Engineer: The binder covers a loop and the neighbouring strands on bacterial transcription elongation factor GreA. It is a 69-residue, three-helix minibinder.

Target: MEFITPEDQSRIQARLDELHHNRTDIKERIAAAREQGDLKENAEYHAMRERQGMEEAEIKRLEEKLQNAQVTDNVEKPDDMVFLGSVVVLKDLSDDSSDLYKLVGTASGSFDADEIEVTASSPMGEALMKARVGETVKVDLPKGVKRFEIVEMRG

Starting binder: MTIEEVNERIRRLAAQNDDPDEFLEEAEELLAELAREGVISEEQRAKMRKRVRVFADQNEEEFEKRRRQ

Backbone model:
């Protein structure tokens, strides 16, 4: 089970709506191409069948993604509470360094992002979830305990 | 070499290593080399090094699963 934001859900739904709209156009173009005769030599017919197959597969993939994910809604949370999608400044109390972190459902795989991504399922993400600005959170790692102060909410 | 290509190499290092400490060592060496070659700045190197360390900490369980196989 994976969490997605309402924004993620909206983007996926918008793509699905576009693909569903295209279905009618694709079916009409296939039908028109069939009426022109010899299907063996009809490049338009074959191109449209290939496109239909590709778009139907994408529809299936996106529908499965929505079924397997949980959408979190943090609209009614206090402004100073950390939740999925929050961007916060954390101070590492071991060396007093501060960095910008973002609590995400799925890491992007980018190592050069402006915000350091923390997944909600990680020990650090679990410690941050529902914590408030001004709190110090403890993260229990196999190599030791780390402590972070939640300094500021940026988004 | 682009930043996205650097990211891809780091992701491949993560997939190839069973040990998070070896992944970190190899990823940090890669970043240092790229900075010496001018592919990335020292500022970018430090930025990416931090993200690599956080990534390894968050995924320690995934590394441990591979190590047991």
């Amino acid at each position: 089970m994976e969490f997605i934001t309402p924004e993620d859900q909206s983007r996926i739904q918008a793509r699905l709506d576009e693909l569903h709209h295209n279905r009618t156009d694709i079916k009409e173009r296939i039908a028109a191409a069939r009426e022109q005769g010899d299907l063996k030599e009809n490049a338009e017919y074959h191109a449209m069948r290939e496109r239909q197959g590709m778009e139907e597969a994408e529809i299936k993939r996106l529908e499965e993604k929505l079924q397997n994910a949980q959408v979190t809604d943090n609209v009614e949370k206090p402004d100073d509470m950390v939740f999925l999608g929050s961007v916060v400044v954390l101070k590492d109390l071991s060396d007093d360094s501060s960095d910008l972190y973002k609590l995400v459902g799925t890491a992007s795989g980018s190592f050069d992002a402006d915000e350091i991504e923390v997944t909600a399922s990680s020990p650090m993400g679990e410690a941050l979830m529902k914590a408030r600005v001004g709190e110090t959170v403890k993260v229990d790692l196999p190599k030791g305990v780390k402590r972070f102060e939640i300094v500021e909410m940026r988004g | 070499m682009t930043i996205e290509e650097v990211n891809e190499r780091i992701r491949r290092l993560a997939a190839q290593n069973d040990d998070p400490d070896e992944f970190l060592e190899e990823a940090e060496e890669l970043l240092a080399e790229l900075a010496r070659e001018g592919v990335i700045s020292e500022e970018q190197r430090a930025k990416m090094r931090k993200r690599v360390r956080v990534f390894a900490d968050q995924n320690e369980e995934e590394f441990e699963k591979r190590r047991r196989q």

Analyst: All structures and outcomes here are computed predictions, not experimental findings. At the start, binder I10, M48, R51, V52 and F55 surround F111 in the target's loop.

Engineer: Each design is compared with the parent sequence, the best so far. Take R51K+V52F. Both original residues touch target F111, and binder R51 also contacts target I116 and the A113 and D114 backbone. Is my colleague right to expect weaker predicted binding?

Analyst: Yes, it is predicted to be weaker. Both replacements still touch F111, but the bond to D114 goes, and binder N7 and K47 lose target D112. The hold on the loop probably loosens.

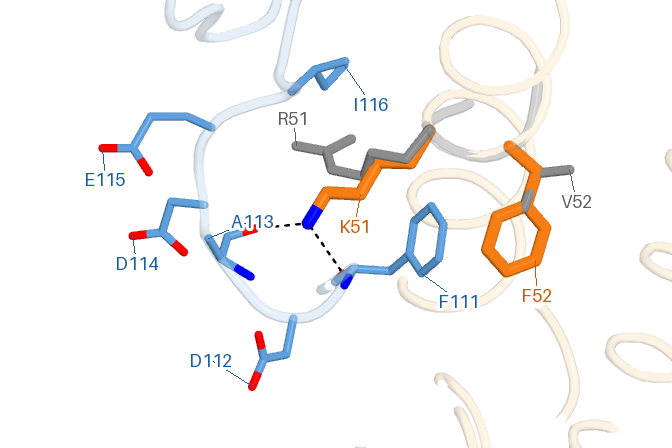
R51K+V52F near target F111, A113 and D114, with old side chains gray, new ones orange and target residues blue. In every panel, a dashed line is a polar contact in that particular model; the description keeps to bonds found in a majority of the models.

Engineer: Is E25D+K47F+Q58N neutral? Binder E25 has no steady contact, K47 holds target D112 and D114, and Q58 hydrogen-bonds to target E117, T119 and S122.

Analyst: Yes, predicted binding is comparable, so the parent sequence stays. In a shifted pose, D25 pairs with target K143, F47 lies against target D99 and I116, and N58 keeps E117 and T119. The gains may offset lost D112 contacts.

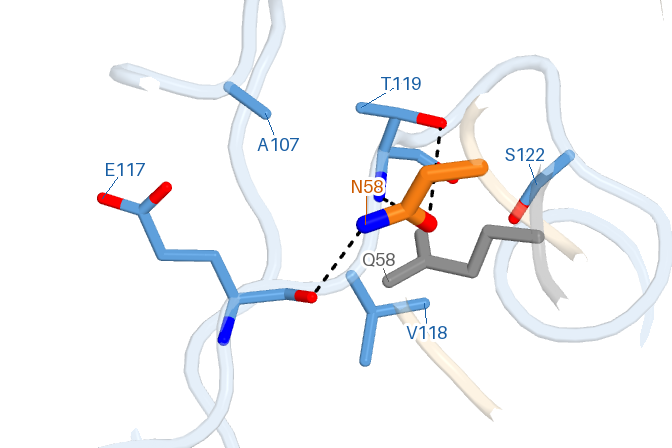
Q58N beside target E117, T119 and S122.

Engineer: Rate K47E+V54R: helps, hurts, or neutral? Binder K47 pairs with target D114, and V54 rests on target I116.

Analyst: It hurts badly in the prediction, and no reliable pose emerges. Glutamate might repel the acidic loop and arginine might fit poorly against isoleucine, but neither is tested alone.

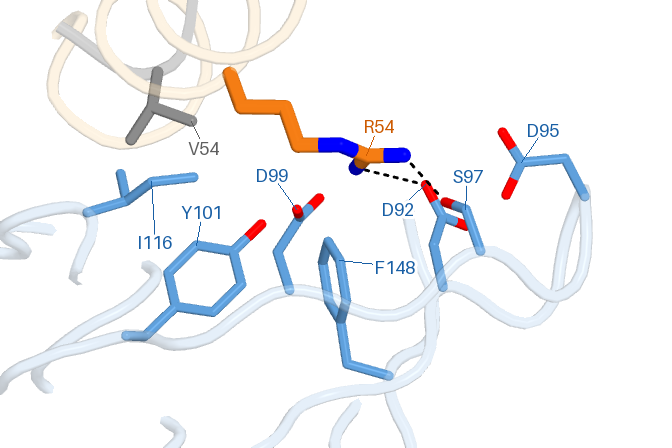
V54R with target D99, Y101 and I116.

Engineer: My colleague thinks R11F+F55W lowers predicted binding. Binder R11 hydrogen-bonds to the target's G109 backbone, and F55 touches target F111. Your opinion?

Analyst: The prediction agrees. Both new rings touch F111, but phenylalanine cannot make arginine's hydrogen bond, and binder N7 and Q58 each lose one too. Extra packing apparently fails to compensate.

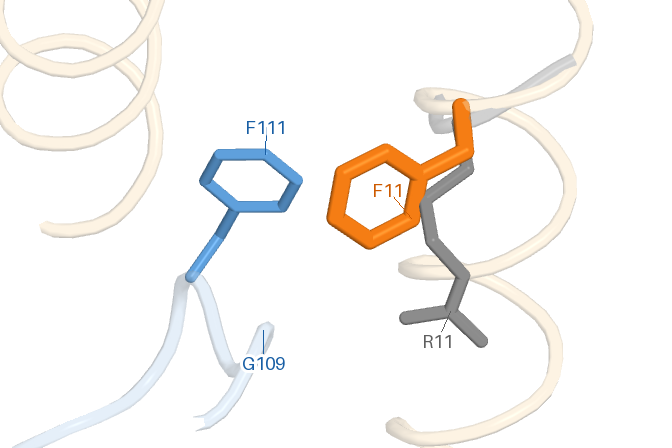
R11F beside target G109 and F111.

Engineer: Is E8L+Q58N+E61P neutral? Neither binder glutamate has a steady partner, while Q58 bonds to target E117, T119 and S122.

Analyst: No, it is predicted to be beneficial, and becomes the parent sequence. The pose shifts: L8 grazes target M54, N58 meets target S122, P123 and M124, and P61 has no steady contact. Leucine may offer a nonpolar foothold on the target's helix, though the credit cannot be separated.

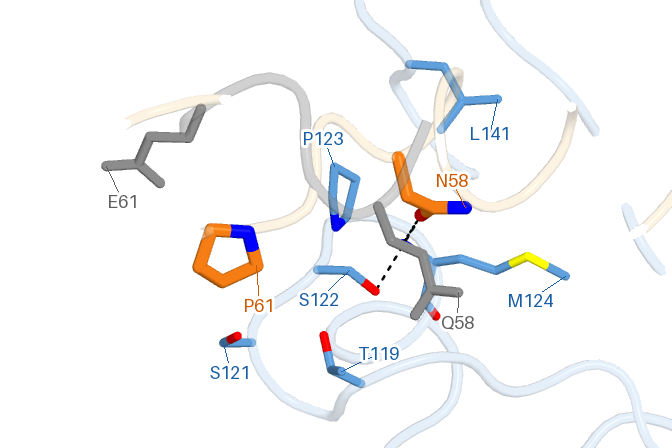
Q58N+E61P with target S122, P123 and M124.

Engineer: How would you rate E5D+R12F? Binder E5 lacks a steady contact, and R12 leans on target M54.

Analyst: It helps predicted binding, and both replacements carry forward. D5 forms a salt bridge with target R51, while F12 covers target M54 and A57. A matched charge beside a better-covered hydrophobic patch plausibly explains it.

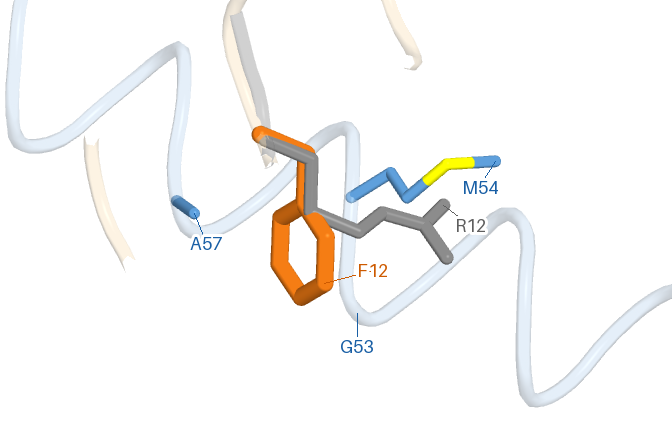
R12F near target G53, M54 and A57.

Engineer: Is D5L+L8Q+N58M predicted to bind more poorly, as my colleague suspects? Binder D5 pairs with target R51, L8 touches target R51, M54 and E58, and N58 bonds to the target's M124 backbone.

Analyst: Yes, modelled binding falls. L5 loses the salt bridge, Q8 turns to target E55, and M58 packs without the backbone bond. Each replacement switches between polar and nonpolar character, and any could contribute.

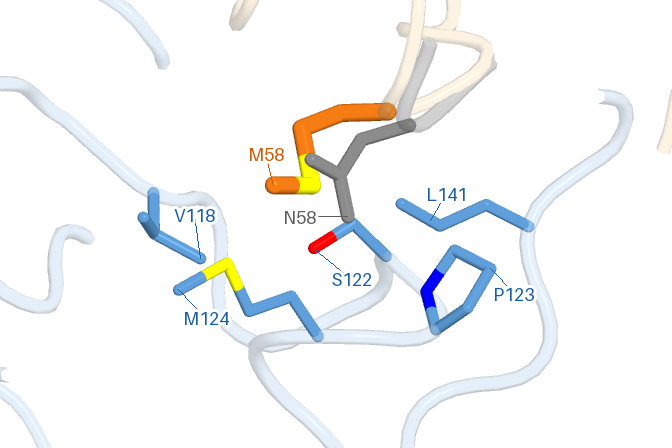
N58M beside target V118, S122 and M124.

Engineer: Is L8A+K50M neutral? Binder L8 sits on the target's helix, and K50 pairs with target D99 while touching I116.

Analyst: No, it is predicted to be very detrimental. A8 has no steady contact, M50 keeps only I116, and the pose shifts, costing binder N7 its loop hydrogen bonds. Alanine is probably too short, and methionine cannot form a salt bridge.

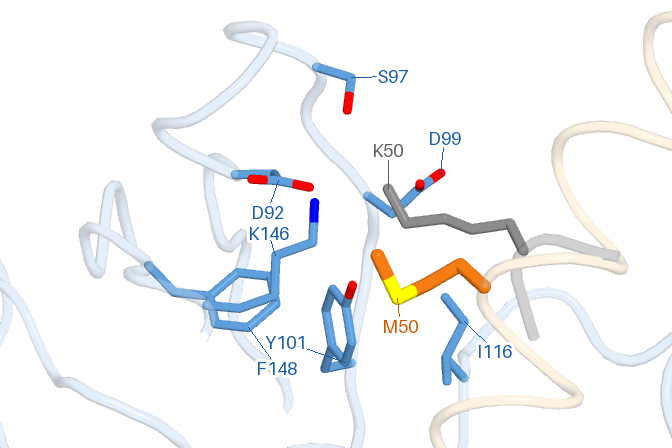
K50M near target D99 and I116.

Engineer: Rate A15D+E60L. Binder A15 has no steady partner, and E60 hydrogen-bonds to target T119.

Analyst: It helps in the prediction and gives the new parent sequence. D15 only brushes target A57, and L60 makes no steady contact, so the contacts do not explain the gain.

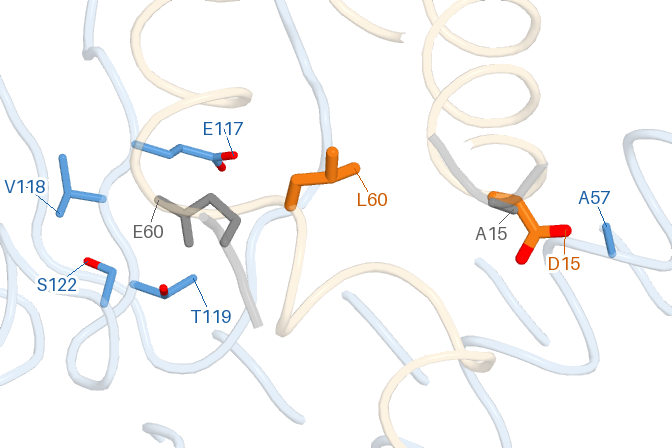
A15D+E60L with target A57 and T119.

Engineer: My colleague expects weaker computed binding from D21E+K47F+F55Y. Binder D21 pairs with target K143, K47 holds target D112 and D114, and F55 touches target A107 and F111. Do you agree?

Analyst: Yes, predicted binding is weaker. E21 loses its partner, F47 merely rests on target D112 and A113, and Y55 keeps the same neighbours. The lost salt bridges are the likely cost.

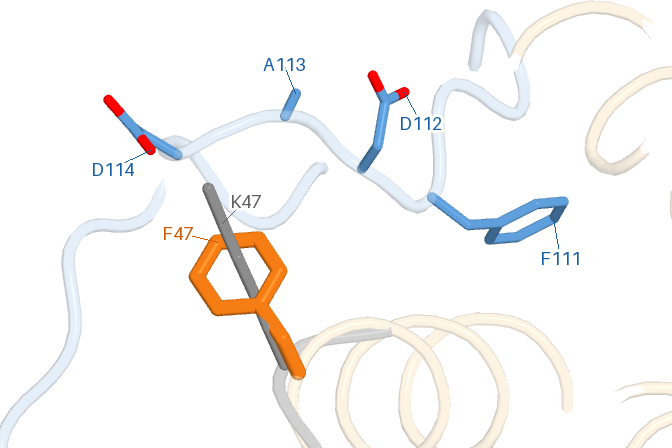
K47F beside target D112, A113 and D114.

Engineer: Is F55Y+A56R+K65E neutral? Of these binder residues, only F55 has steady contacts, with target A107 and F111.

Analyst: No, it is computed to be beneficial, and all three carry forward. Y55 adds target G109, while R56 and E65 have no steady partners. Broader loop coverage may help, although tyrosine also appears in the preceding, weaker design.

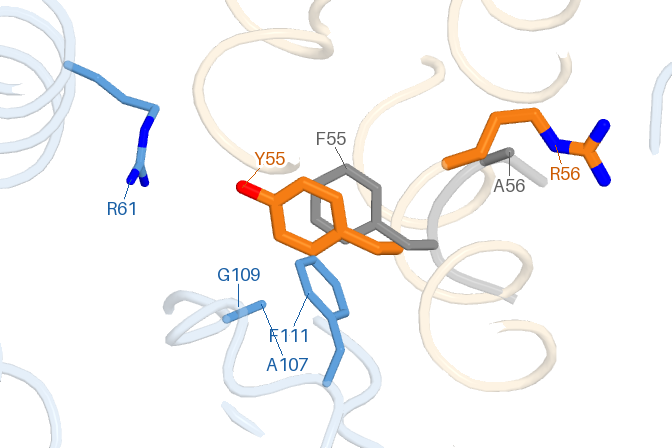
F55Y+A56R with target A107, G109 and F111.

Engineer: Does E4I+L8V+F12I help, hurt, or neither? Binder E4 grazes target R15, while L8 and F12 share target M54.

Analyst: It hurts predicted binding severely, leaving no trustworthy pose. Valine and isoleucine branch near the backbone, so they may suit the binder's helix less well and fail to cover M54.

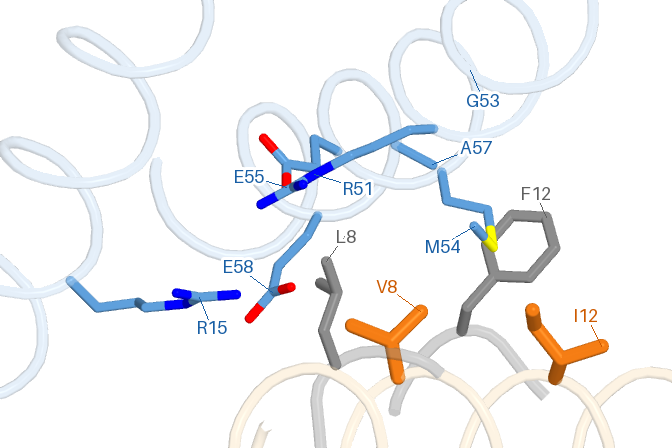
L8V+F12I with target R51, M54 and A57.

Engineer: Is my colleague right that I3P+L8K weakens modelled binding? Binder I3 touches target D112, and L8 lies against target R51, M54 and E58.

Analyst: Yes, the predicted loss is large. P3 hardly reaches D112, K8 has no steady contact, and binder D5 and R9 lose their salt bridges to target R51 and E50. Lysine likely suits this patch poorly, and proline may disturb the binder's helix.

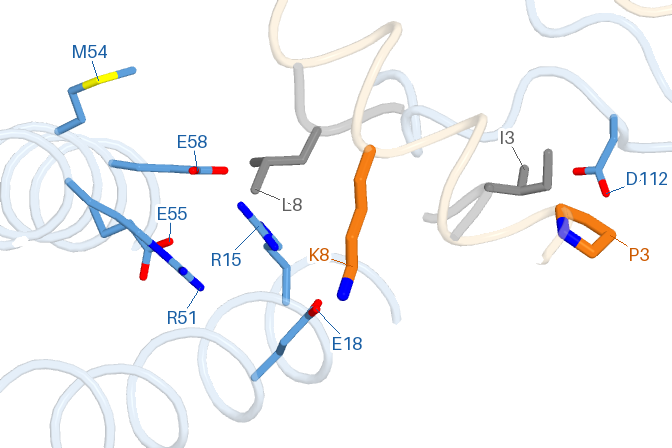
I3P+L8K with target R51, M54 and D112.

Engineer: Is L8E+D15A neutral? In the parent sequence, L8 covers target M54 and D15 now pairs with target R61.

Analyst: No, modelled binding is far worse. Neither replacement holds a contact, and the salt bridges from binder D5 and R9 disappear again. Both charges at binder position 8 accompany that loss, suggesting leucine's packing supports its neighbours.

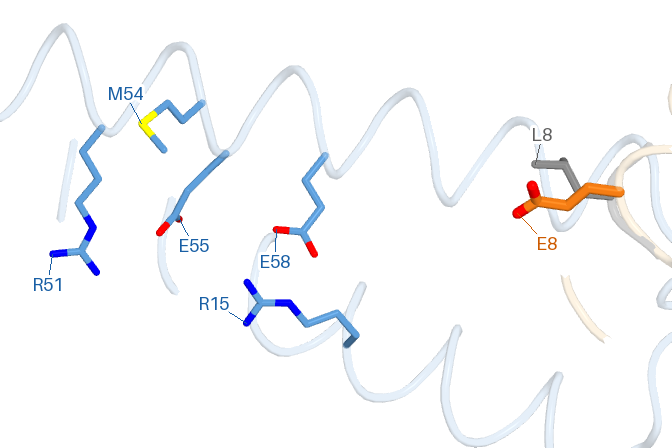
L8E near target R51, M54 and E58.

Engineer: Rate D5Y+R11G+F12V. Binder D5 pairs with target R51, R11 links target E58 with S108, G109 and F111, and F12 covers target M54 and A57.

Analyst: It hurts greatly in the prediction, with no dependable pose. The replacements presumably sacrifice salt bridges and packing together, and glycine may destabilize the binder's helix.

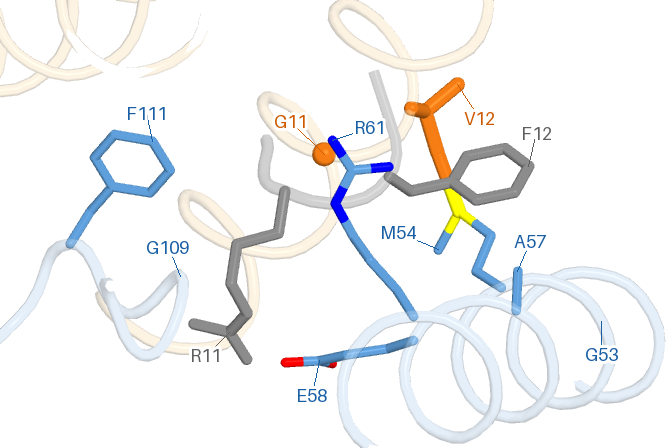
R11G+F12V with target M54, E58, G109 and F111.

Engineer: My colleague thinks D5K+N58D+E62D has poorer predicted binding. Binder D5 pairs with target R51, N58 bonds to the target's E117 and T119 backbone, and E62 pairs with target K65 near E2. Is that right?

Analyst: Yes, it is predicted to bind far more poorly. K5 puts positive charge beside target R51, D58 bonds to target T119 and S122 but loses E117, and D62 has no steady partner. Repulsion and lost salt bridges probably combine.

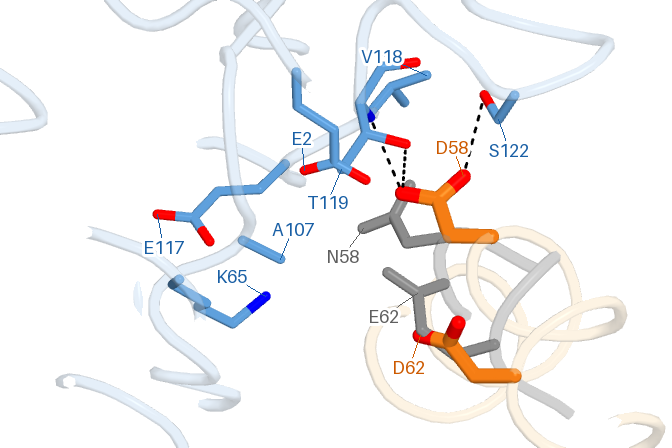
N58D+E62D with target K65, E117, T119 and S122.

Engineer: Which design comes out best overall?

Analyst: The one carrying E5D+E8L+R12F+A15D+F55Y+A56R+Q58N+E60L+E61P+K65E. It is predicted to bind far better than the start, with a confidently modelled interface.

Its sequence: MTIEDVNLRIRFLADQNDDPDEFLEEAEELLAELAREGVISEEQRAKMRKRVRVYRDNNLPEFEERRRQ

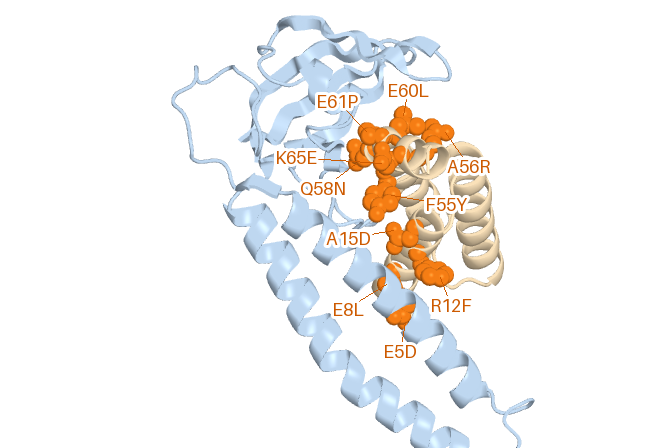
The final complex, with the target pale blue, the binder pale orange and side chains that differ from the start as orange spheres.

Engineer: What does this target want from a binder?

Analyst: The predictions favor holding its loop, strands and helix together, though replacements come in groups, so individual roles are inferred. Around target F111, they favor nonpolar binder I10, M48 and V52 and an aromatic at 55, with N7, R11, K47 and R51 hydrogen-bonding to the loop's backbone. Along the strands, binder V54 covers target I116, and an amide at 58 bonds to the backbone.

On the target's helix, they favor binder leucine at 8 and phenylalanine at 12 over M54. Complementary charges surround these patches: acidic binder residues at 5, 15, 21 and 62 meet target R51, R61, K143 and K65, while basic ones at 9, 11, 47 and 50 meet target E50, E58, D114 and D99.

The predictions argue against reversing those charges, giving up loop hydrogen bonds for bulk, or shrinking binder F12. Every design that replaces binder L8 with something smaller, polar or charged is predicted to bind more weakly.